Scientist: The target is the ribosome assembly RNA-binding protein YhbY from Electrothrix: MTTEKESKKNKKPQVNLNGRQNKYLRGLGHHVDPIVYVGKEGISENVVQSVLDALRTRELIKVKLGQNCEVPKKEAAEHLAKDSGAALVQLIGKMVLLYMPNKKLDREQRIVLPK

The starting nanobody, numbered sequentially along its chain, is: QVQLVESGGGLVQAGGSLRLSCAASGATSSINSYTWFRQAPGKEREFVAAVSVKDGATTYLPSVKGRFTISRDNAKNTVYLQMSSLKPEDTAVYYCGGLDYNPSPSAPLRVYWGQGTQVTVSS

Folding the sequences together gives this model.
Amino acid sequence: MTTEKESKKNKKPQVNLNGRQNKYLRGLGHHVDPIVYVGKEGISENVVQSVLDALRTRELIKVKLGQNCEVPKKEAAEHLAKDSGAALVQLIGKMVLLYMPNKKLDREQRIVLPK
Amino acid sequence: QVQLVESGGGLVQAGGSLRLSCAASGATSSINSYTWFRQAPGKEREFVAAVSVKDGATTYLPSVKGRFTISRDNAKNTVYLQMSSLKPEDTAVYYCGGLDYNPSPSAPLRVYWGQGTQVTVSS
């Protein structure tokens, strides 16, 4: 059951947002700088791990799809969200905004979502 | 830490204008962008406008674009929201927000909020 264990370990519960929560996060994220970059290798395990590492310390991140990324941007954004379990908040141009709550963060470092 | 204090709210007739101010103090050099959100009674806090510290780029809620202008005075560490052609639907408490978004992937993100300033637009 190695495949199932790896799937289960890599398959985090998918974060879902209602429309109000999505709008709120889009508002916060308009000018967030990207901290993960996707290059010519596309959505590799290393890229997904970088997303997961970033989401461990901050609940809202932006991923930039580099000029040499040949994966279509919609497919890349969906792949990043699926493999990380993060909510896909927004895709604009080559920028992908992702959200993942982390209850282990101090309260002032957590984003309080509207109901 | 960062402290944000809004001012400039008040009662205004429909079609009128107001200028909101947000004075930022403390460790403000860590702030990457400033934002205005608003919350009407019984509704959720909604995005109004944002400005990037790095390049001054702005973004607006579609319903206020063309009527509201966000701006920033670097020397005074103050963010403004110039509101014109005000409508009763703009009635809300307006909150200034600041995002501390350290470029290091291991550093946390922080969102700072002010206490809000009331804007009431009478018909």

Colleague: Every structure and every effect on binding here comes from computation rather than experiment.

Scientist: What does Ser52Leu + Leu99Gly + Pro103Gln do to the binder? Ser52 in CDR2 rests against target His31. In CDR3, Leu99 grazes target Leu28 and Val32, and Pro103 grazes target Ile35 and Arg58.

Colleague: Predicted affinity decreases sharply, so the starting design remains the baseline. No reliable bound arrangement emerges. Crowding near target His31 or a looser CDR3 could be responsible, but the mutations cannot be separated.

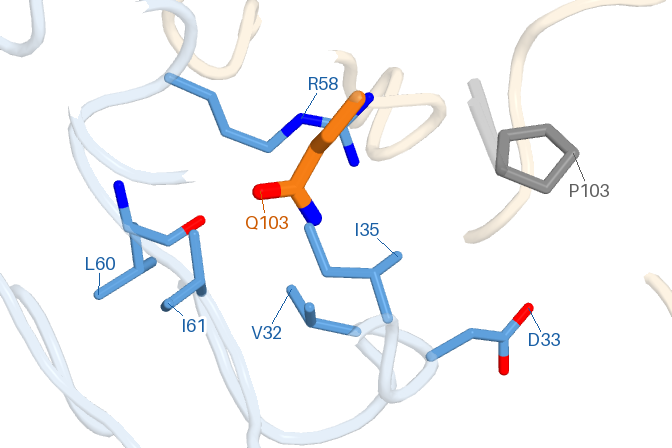
Pro103Gln overlaid on the earlier pose near target Ile35 and Arg58, with the old side chain gray, the new one orange and target residues blue. Throughout, dashed lines are the polar contacts of just the one model drawn; the text follows the consensus of the predictions, so the two can differ.

Scientist: How about Val51Tyr + Ser106His + Leu109Met? The existing contacts are faint: CDR2's Val51 with target His31, and in CDR3, Ser106 with target Thr57 and Leu109 with the target patch around Arg58 and Leu60.

Colleague: This variant is predicted to improve binding and becomes the baseline. Tyr51 and His106 stay peripheral, while Met109 settles against target Arg58 and Leu60. That suggests methionine contributes, although this comparison alone cannot establish it.

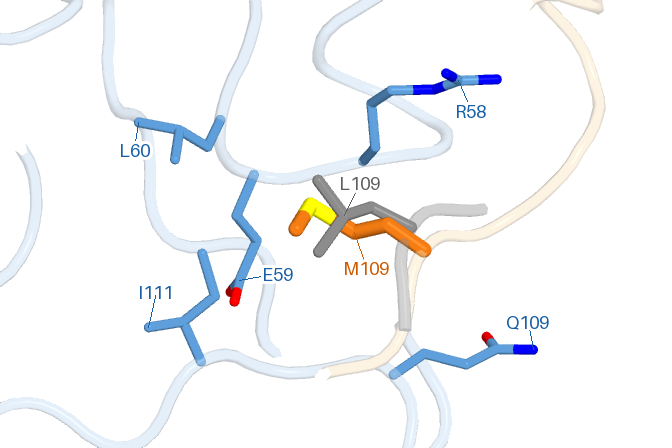
Leu109Met beside target Arg58, Leu60 and Ile111.

Scientist: What happens with Met109Leu alone, replacing that methionine against target Arg58 and Leu60?

Colleague: Predicted affinity decreases, so Met109 stays. Leucine still meets target Arg58 but loses the packing with Leu60, although binder Leu99 gains contact with target Leu28. Methionine's flexible, unbranched chain probably fits this surface better.

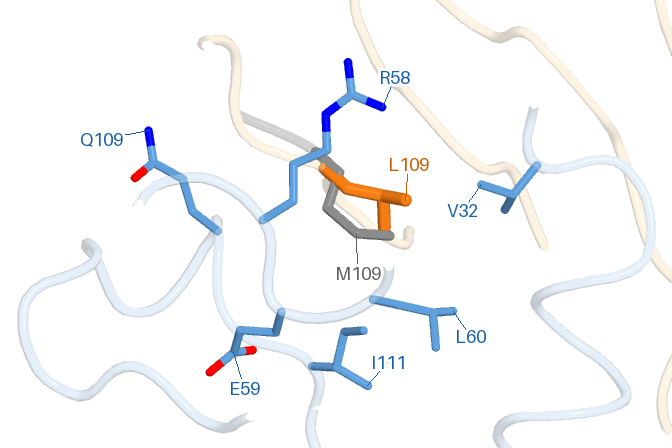
Met109Leu near target Val32, Arg58 and Leu60.

Scientist: And Thr58Asn + His106Asn? Binder Thr58 in CDR2 brushes target His31, while His106 brushes target Thr57 and Arg58.

Colleague: The pair is predicted to be very damaging and is dropped. Both asparagines make only marginal contact. Elsewhere, binder Lys54 loses its salt bridge to target Asp33, and binder Val111 loses its packing against target Leu28, so the harm may be indirect.

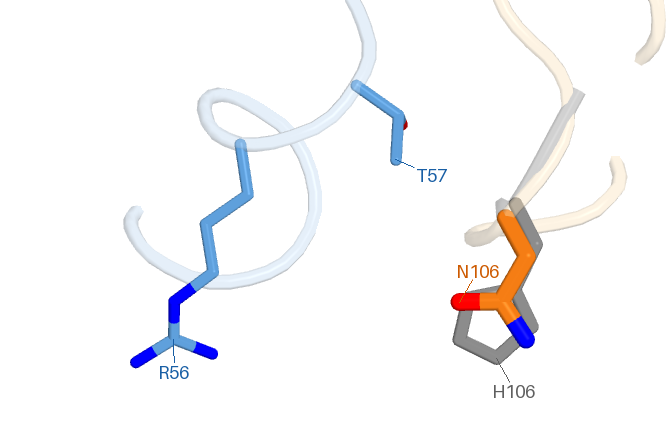
His106Asn near target Arg56 and Thr57.

Scientist: Pro108 in CDR3 lies against target Gln109. How does Pro108Thr fare?

Colleague: It is predicted to impair binding severely, and proline is kept. The variant cannot be placed on the target with confidence. Proline restricts the backbone, so it may hold CDR3 in shape as well as supplying a contact.

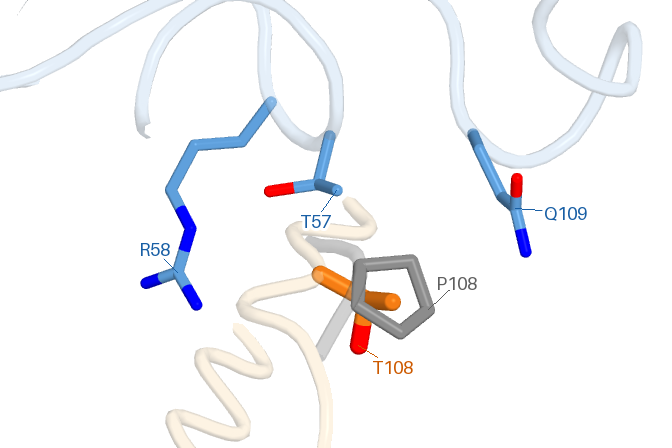
Pro108Thr overlaid on the earlier pose, with target Thr57, Arg58 and Gln109.

Scientist: What about the reversion Tyr51Val? The binder's tyrosine only skims target His31.

Colleague: Predicted affinity increases, making this the baseline. Valine also only skims target His31, but binder Tyr101 gains a hydrogen bond to the backbone of target Leu60. The smaller residue may let the nanobody seat itself better, and the earlier gain apparently came despite Tyr51.

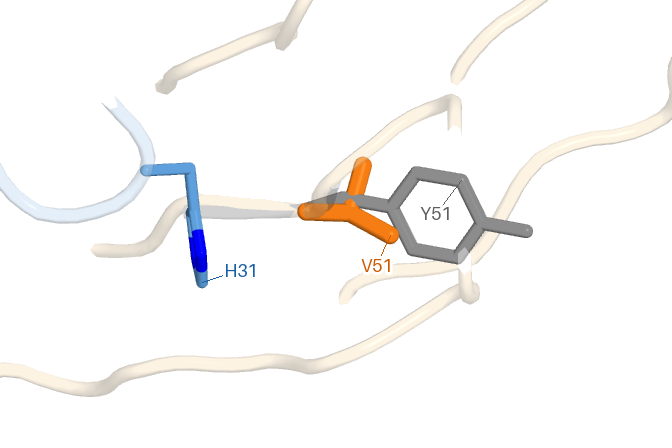
Tyr51Val beside target His31.

Scientist: Staying in CDR2, what does Val51Leu + Ala57Val do? Val51 has that faint contact, and Ala57 hydrogen-bonds through its backbone to target His31.

Colleague: It is predicted to impair binding, so the baseline stands. Val57 keeps the bond and adds packing against target His31, while Leu51 remains marginal. However, binder Tyr101 loses its bond to target Leu60. Extra bulk in CDR2 may shift the binder, at a cost that outweighs the local contact.

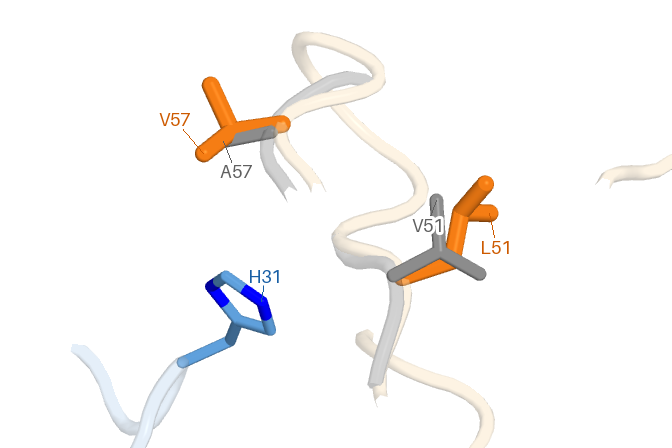
Ala57Val + Val51Leu around target His31.

Scientist: Consider Ser29Phe + Asp100Gln, in CDR1 and CDR3. Neither original residue has a persistent contact with the target.

Colleague: The combination is predicted to be advantageous and becomes the baseline. The new residues make no lasting contact either, but neighbouring binder Tyr101 now hydrogen-bonds to both the backbone and side chain of target Asp33, giving up target Val32 and Leu60. An indirect adjustment of the loops is plausible, though neither mutation can be credited alone.

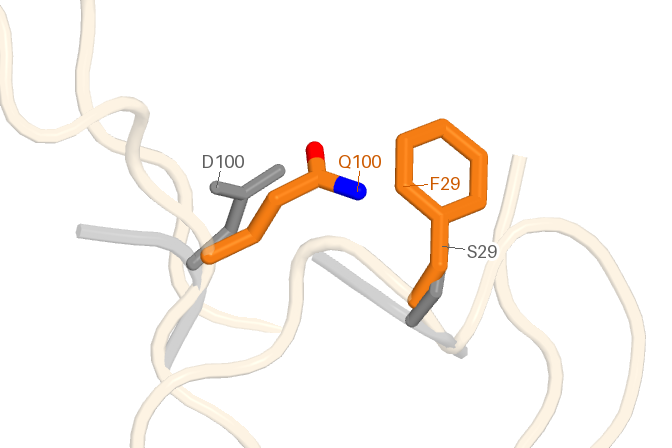
Ser29Phe + Asp100Gln, with no target residue close enough to draw.

Scientist: What about Ser52Tyr + Leu99Phe + Arg110Ser? These binder positions currently sit against target His31, Leu28 and Glu108, respectively.

Colleague: There is a large decrease in predicted affinity, and the variant is discarded. Without a dependable pose, its contacts are unknown. The aromatic rings may overfill their spaces, and losing arginine may remove a favorable charge near target Glu108.

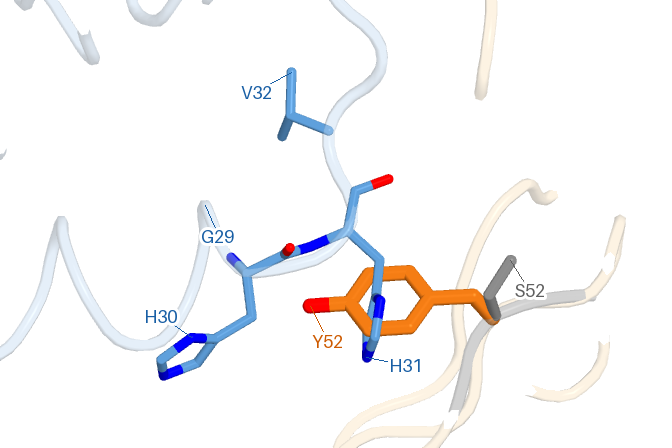
Ser52Tyr overlaid on the earlier pose, near target His30, His31 and Val32.

Scientist: And Tyr101Leu + Arg110Tyr in CDR3? Tyr101 bonds to target Asp33 and lies against both it and Arg58, while Arg110 meets target Glu108.

Colleague: That is predicted to be highly damaging, leaving the baseline unchanged. No convincing complex emerges. Leucine has neither tyrosine's ring nor its hydrogen-bonding hydroxyl, which is a plausible cause, but replacing Arg110 could matter too.

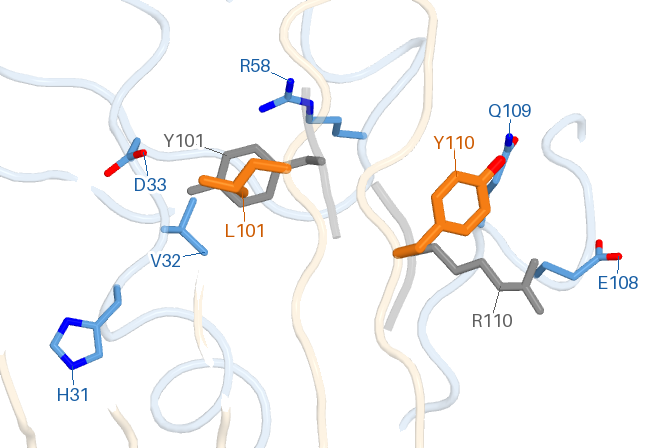
Tyr101Leu + Arg110Tyr overlaid on the earlier pose, with target Asp33, Arg58 and Glu108.

Scientist: Binder His106 now lightly contacts target Asp53 and Thr57. What does reverting it with His106Ser do?

Colleague: Predicted affinity is about the same, and the baseline keeps histidine. Serine just grazes target Thr57. Histidine therefore seems to add little, which supports Met109 as the useful part of the earlier triple mutation.

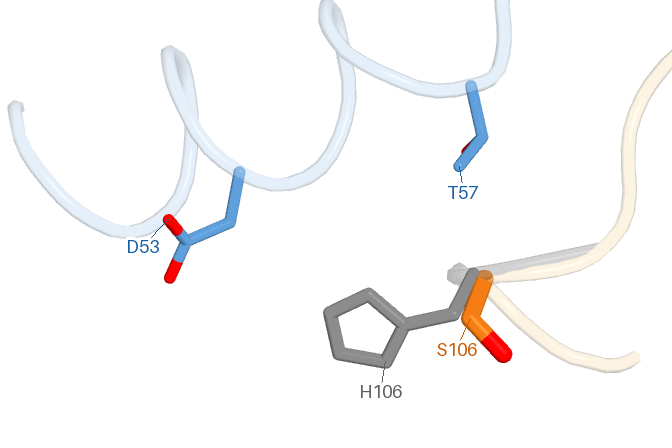
His106Ser near target Asp53 and Thr57.

Scientist: How does Ala57Tyr + Thr58Tyr + Pro108Leu compare? Binder Ala57 has its backbone bond to target His31, Thr58 brushes the same histidine, and Pro108 rests on target Gln109.

Colleague: It is predicted to impair binding greatly and is not kept. Its placement on the target is uncertain. Losing Pro108 could be enough, given the threonine result, although the tyrosines might also crowd CDR2.

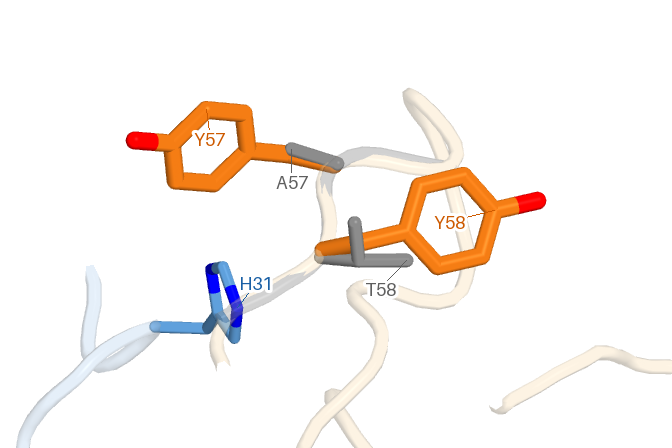
Ala57Tyr + Thr58Tyr overlaid on the earlier pose beside target His31.

Scientist: What of His106Leu + Met109Tyr? Binder His106 lies at the edge of target Asp53 and Thr57, and Met109 presses against target Arg58.

Colleague: Predicted affinity decreases steeply, so neither mutation is carried forward. Leu106 packs against target Thr57, and Tyr109 against target Ile111 instead of Arg58. Binder Ser33 gains contact with target His31, but binder Tyr101 loses its bond to the side chain of target Asp33. The rigid ring at 109 may displace CDR3, though leucine could share the blame.

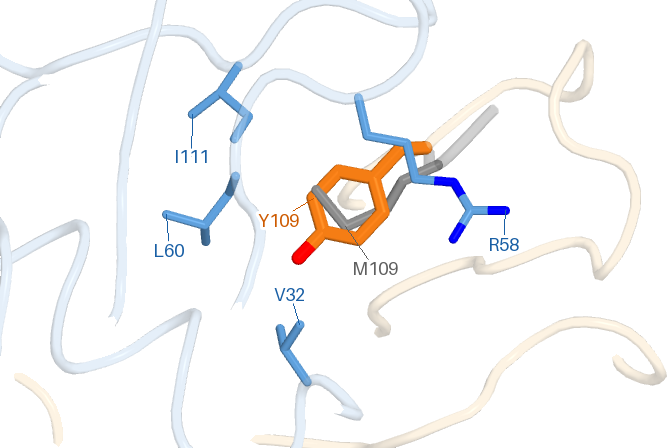
Met109Tyr among target Arg58, Leu60 and Ile111.

Scientist: And Ser104Gln + His106Lys? Ser104 in CDR3 hydrogen-bonds through its backbone to target Arg58, and His106 has those same light contacts.

Colleague: The pair is predicted to be tolerated, with no clear gain, so the baseline stays. Gln104 preserves the bond, and Lys106 hardly reaches target Thr57. A bond made by the backbone can survive a change of side chain, which probably explains the tolerance.

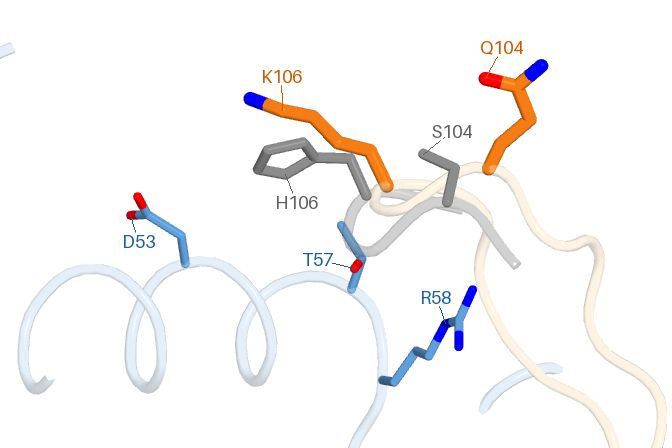
Ser104Gln + His106Lys near target Asp53, Thr57 and Arg58.

Scientist: Between them, binder Pro105 makes a backbone hydrogen bond to target Thr57. What happens with Pro105Arg?

Colleague: Predicted affinity is essentially unchanged, and proline remains. Arginine trades the original bond for one to the backbone of target Ile35, perhaps an even exchange. This proline appears more replaceable than Pro108.

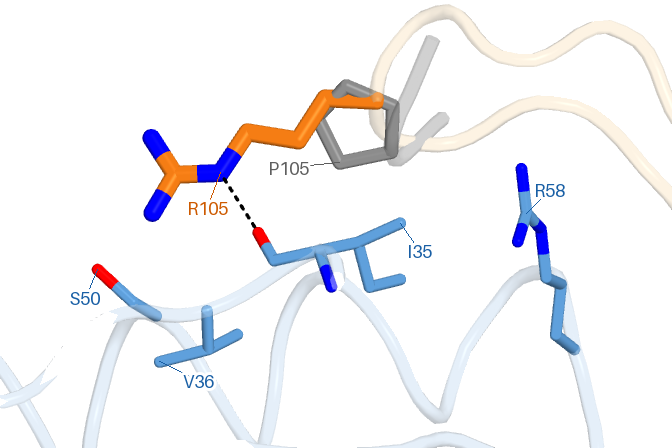
Pro105Arg near target Ile35, Val36 and Arg58.

Scientist: What does Ala50Gly + Ser104Glu + Arg110Asn do? Ala50 in CDR2 skims target His31, Ser104 has its backbone bond to target Arg58, and Arg110 lies against target Glu108.

Colleague: It is predicted to be damaging, and the baseline holds. Gly50 gains a backbone bond to target His31, Glu104 keeps the bond to target Arg58, and binder His106 now rests on target Asp53. But Asn110 only brushes target Glu108 and Gln109, and binder Lys54, Ala57 and Val111 lose their respective interactions with target Asp33, His31 and Leu28. Those losses probably outweigh the gains, though they cannot be traced to a single mutation.

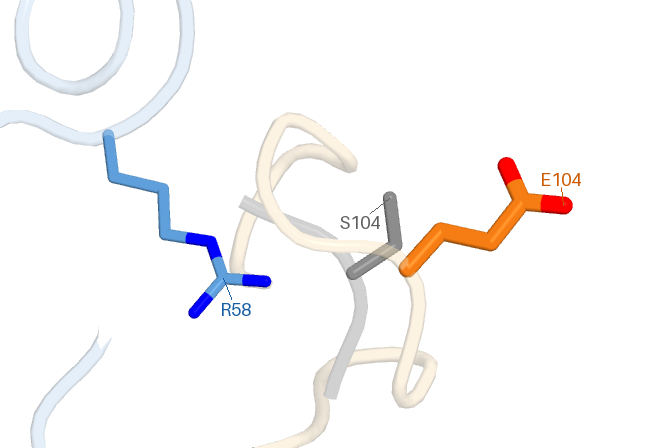
Ser104Glu beside target Arg58.

Scientist: Which design is best overall?

Colleague: The one carrying Ser29Phe + Asp100Gln + Ser106His + Leu109Met. It has a confidently modelled interface and is predicted to bind far better than the starting nanobody: QVQLVESGGGLVQAGGSLRLSCAASGATFSINSYTWFRQAPGKEREFVAAVSVKDGATTYLPSVKGRFTISRDNAKNTVYLQMSSLKPEDTAVYYCGGLQYNPSPHAPMRVYWGQGTQVTVSS

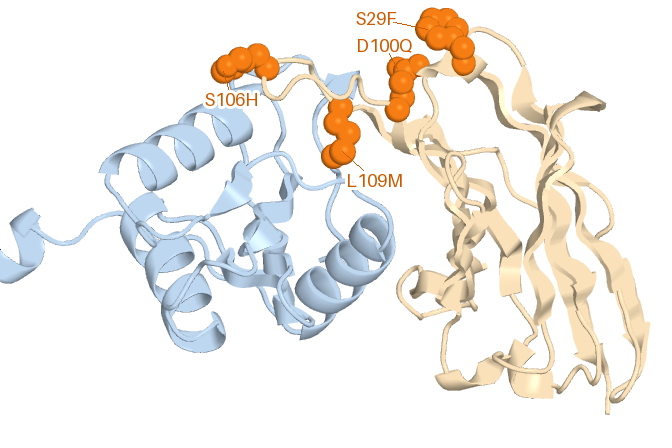
The whole final complex, with the target pale blue, the binder pale orange and side chains that differ from the start as orange spheres.

Scientist: So what does this target want from a binder?

Colleague: The predictions favor a CDR3 shaped to offer backbone hydrogen bonds, from Asn102, Ser104 and Ala107 to target Arg58 and from Pro105 to target Thr57. Single mutations support rigid proline at binder 108 and flexible, hydrophobic methionine at 109. Tyr101, with its ring and hydroxyl near target Asp33, and Arg110 beside target Glu108 also look worth keeping, although that evidence comes from combined mutations.

In CDR2, they favor compact residues around target His31, including Val51, Ser52, Ala57 and Thr59, plus positively charged Lys54 opposite target Asp33. Framework aromatics Phe37, Phe47 and Trp113, with CDR3's Leu99 and Val111, cover target Tyr24, Gly27, Leu28 and His30, while binder Glu46 pairs with target Lys23. The framework's role rests on modelled contacts alone.

Binder positions 104 to 106 accept some polar replacements, and changes outside the contact surface can help. The predictions argue against replacing Pro108 or Met109, adding bulk to CDR2, or gaining a local contact at the expense of the interactions with target Asp33.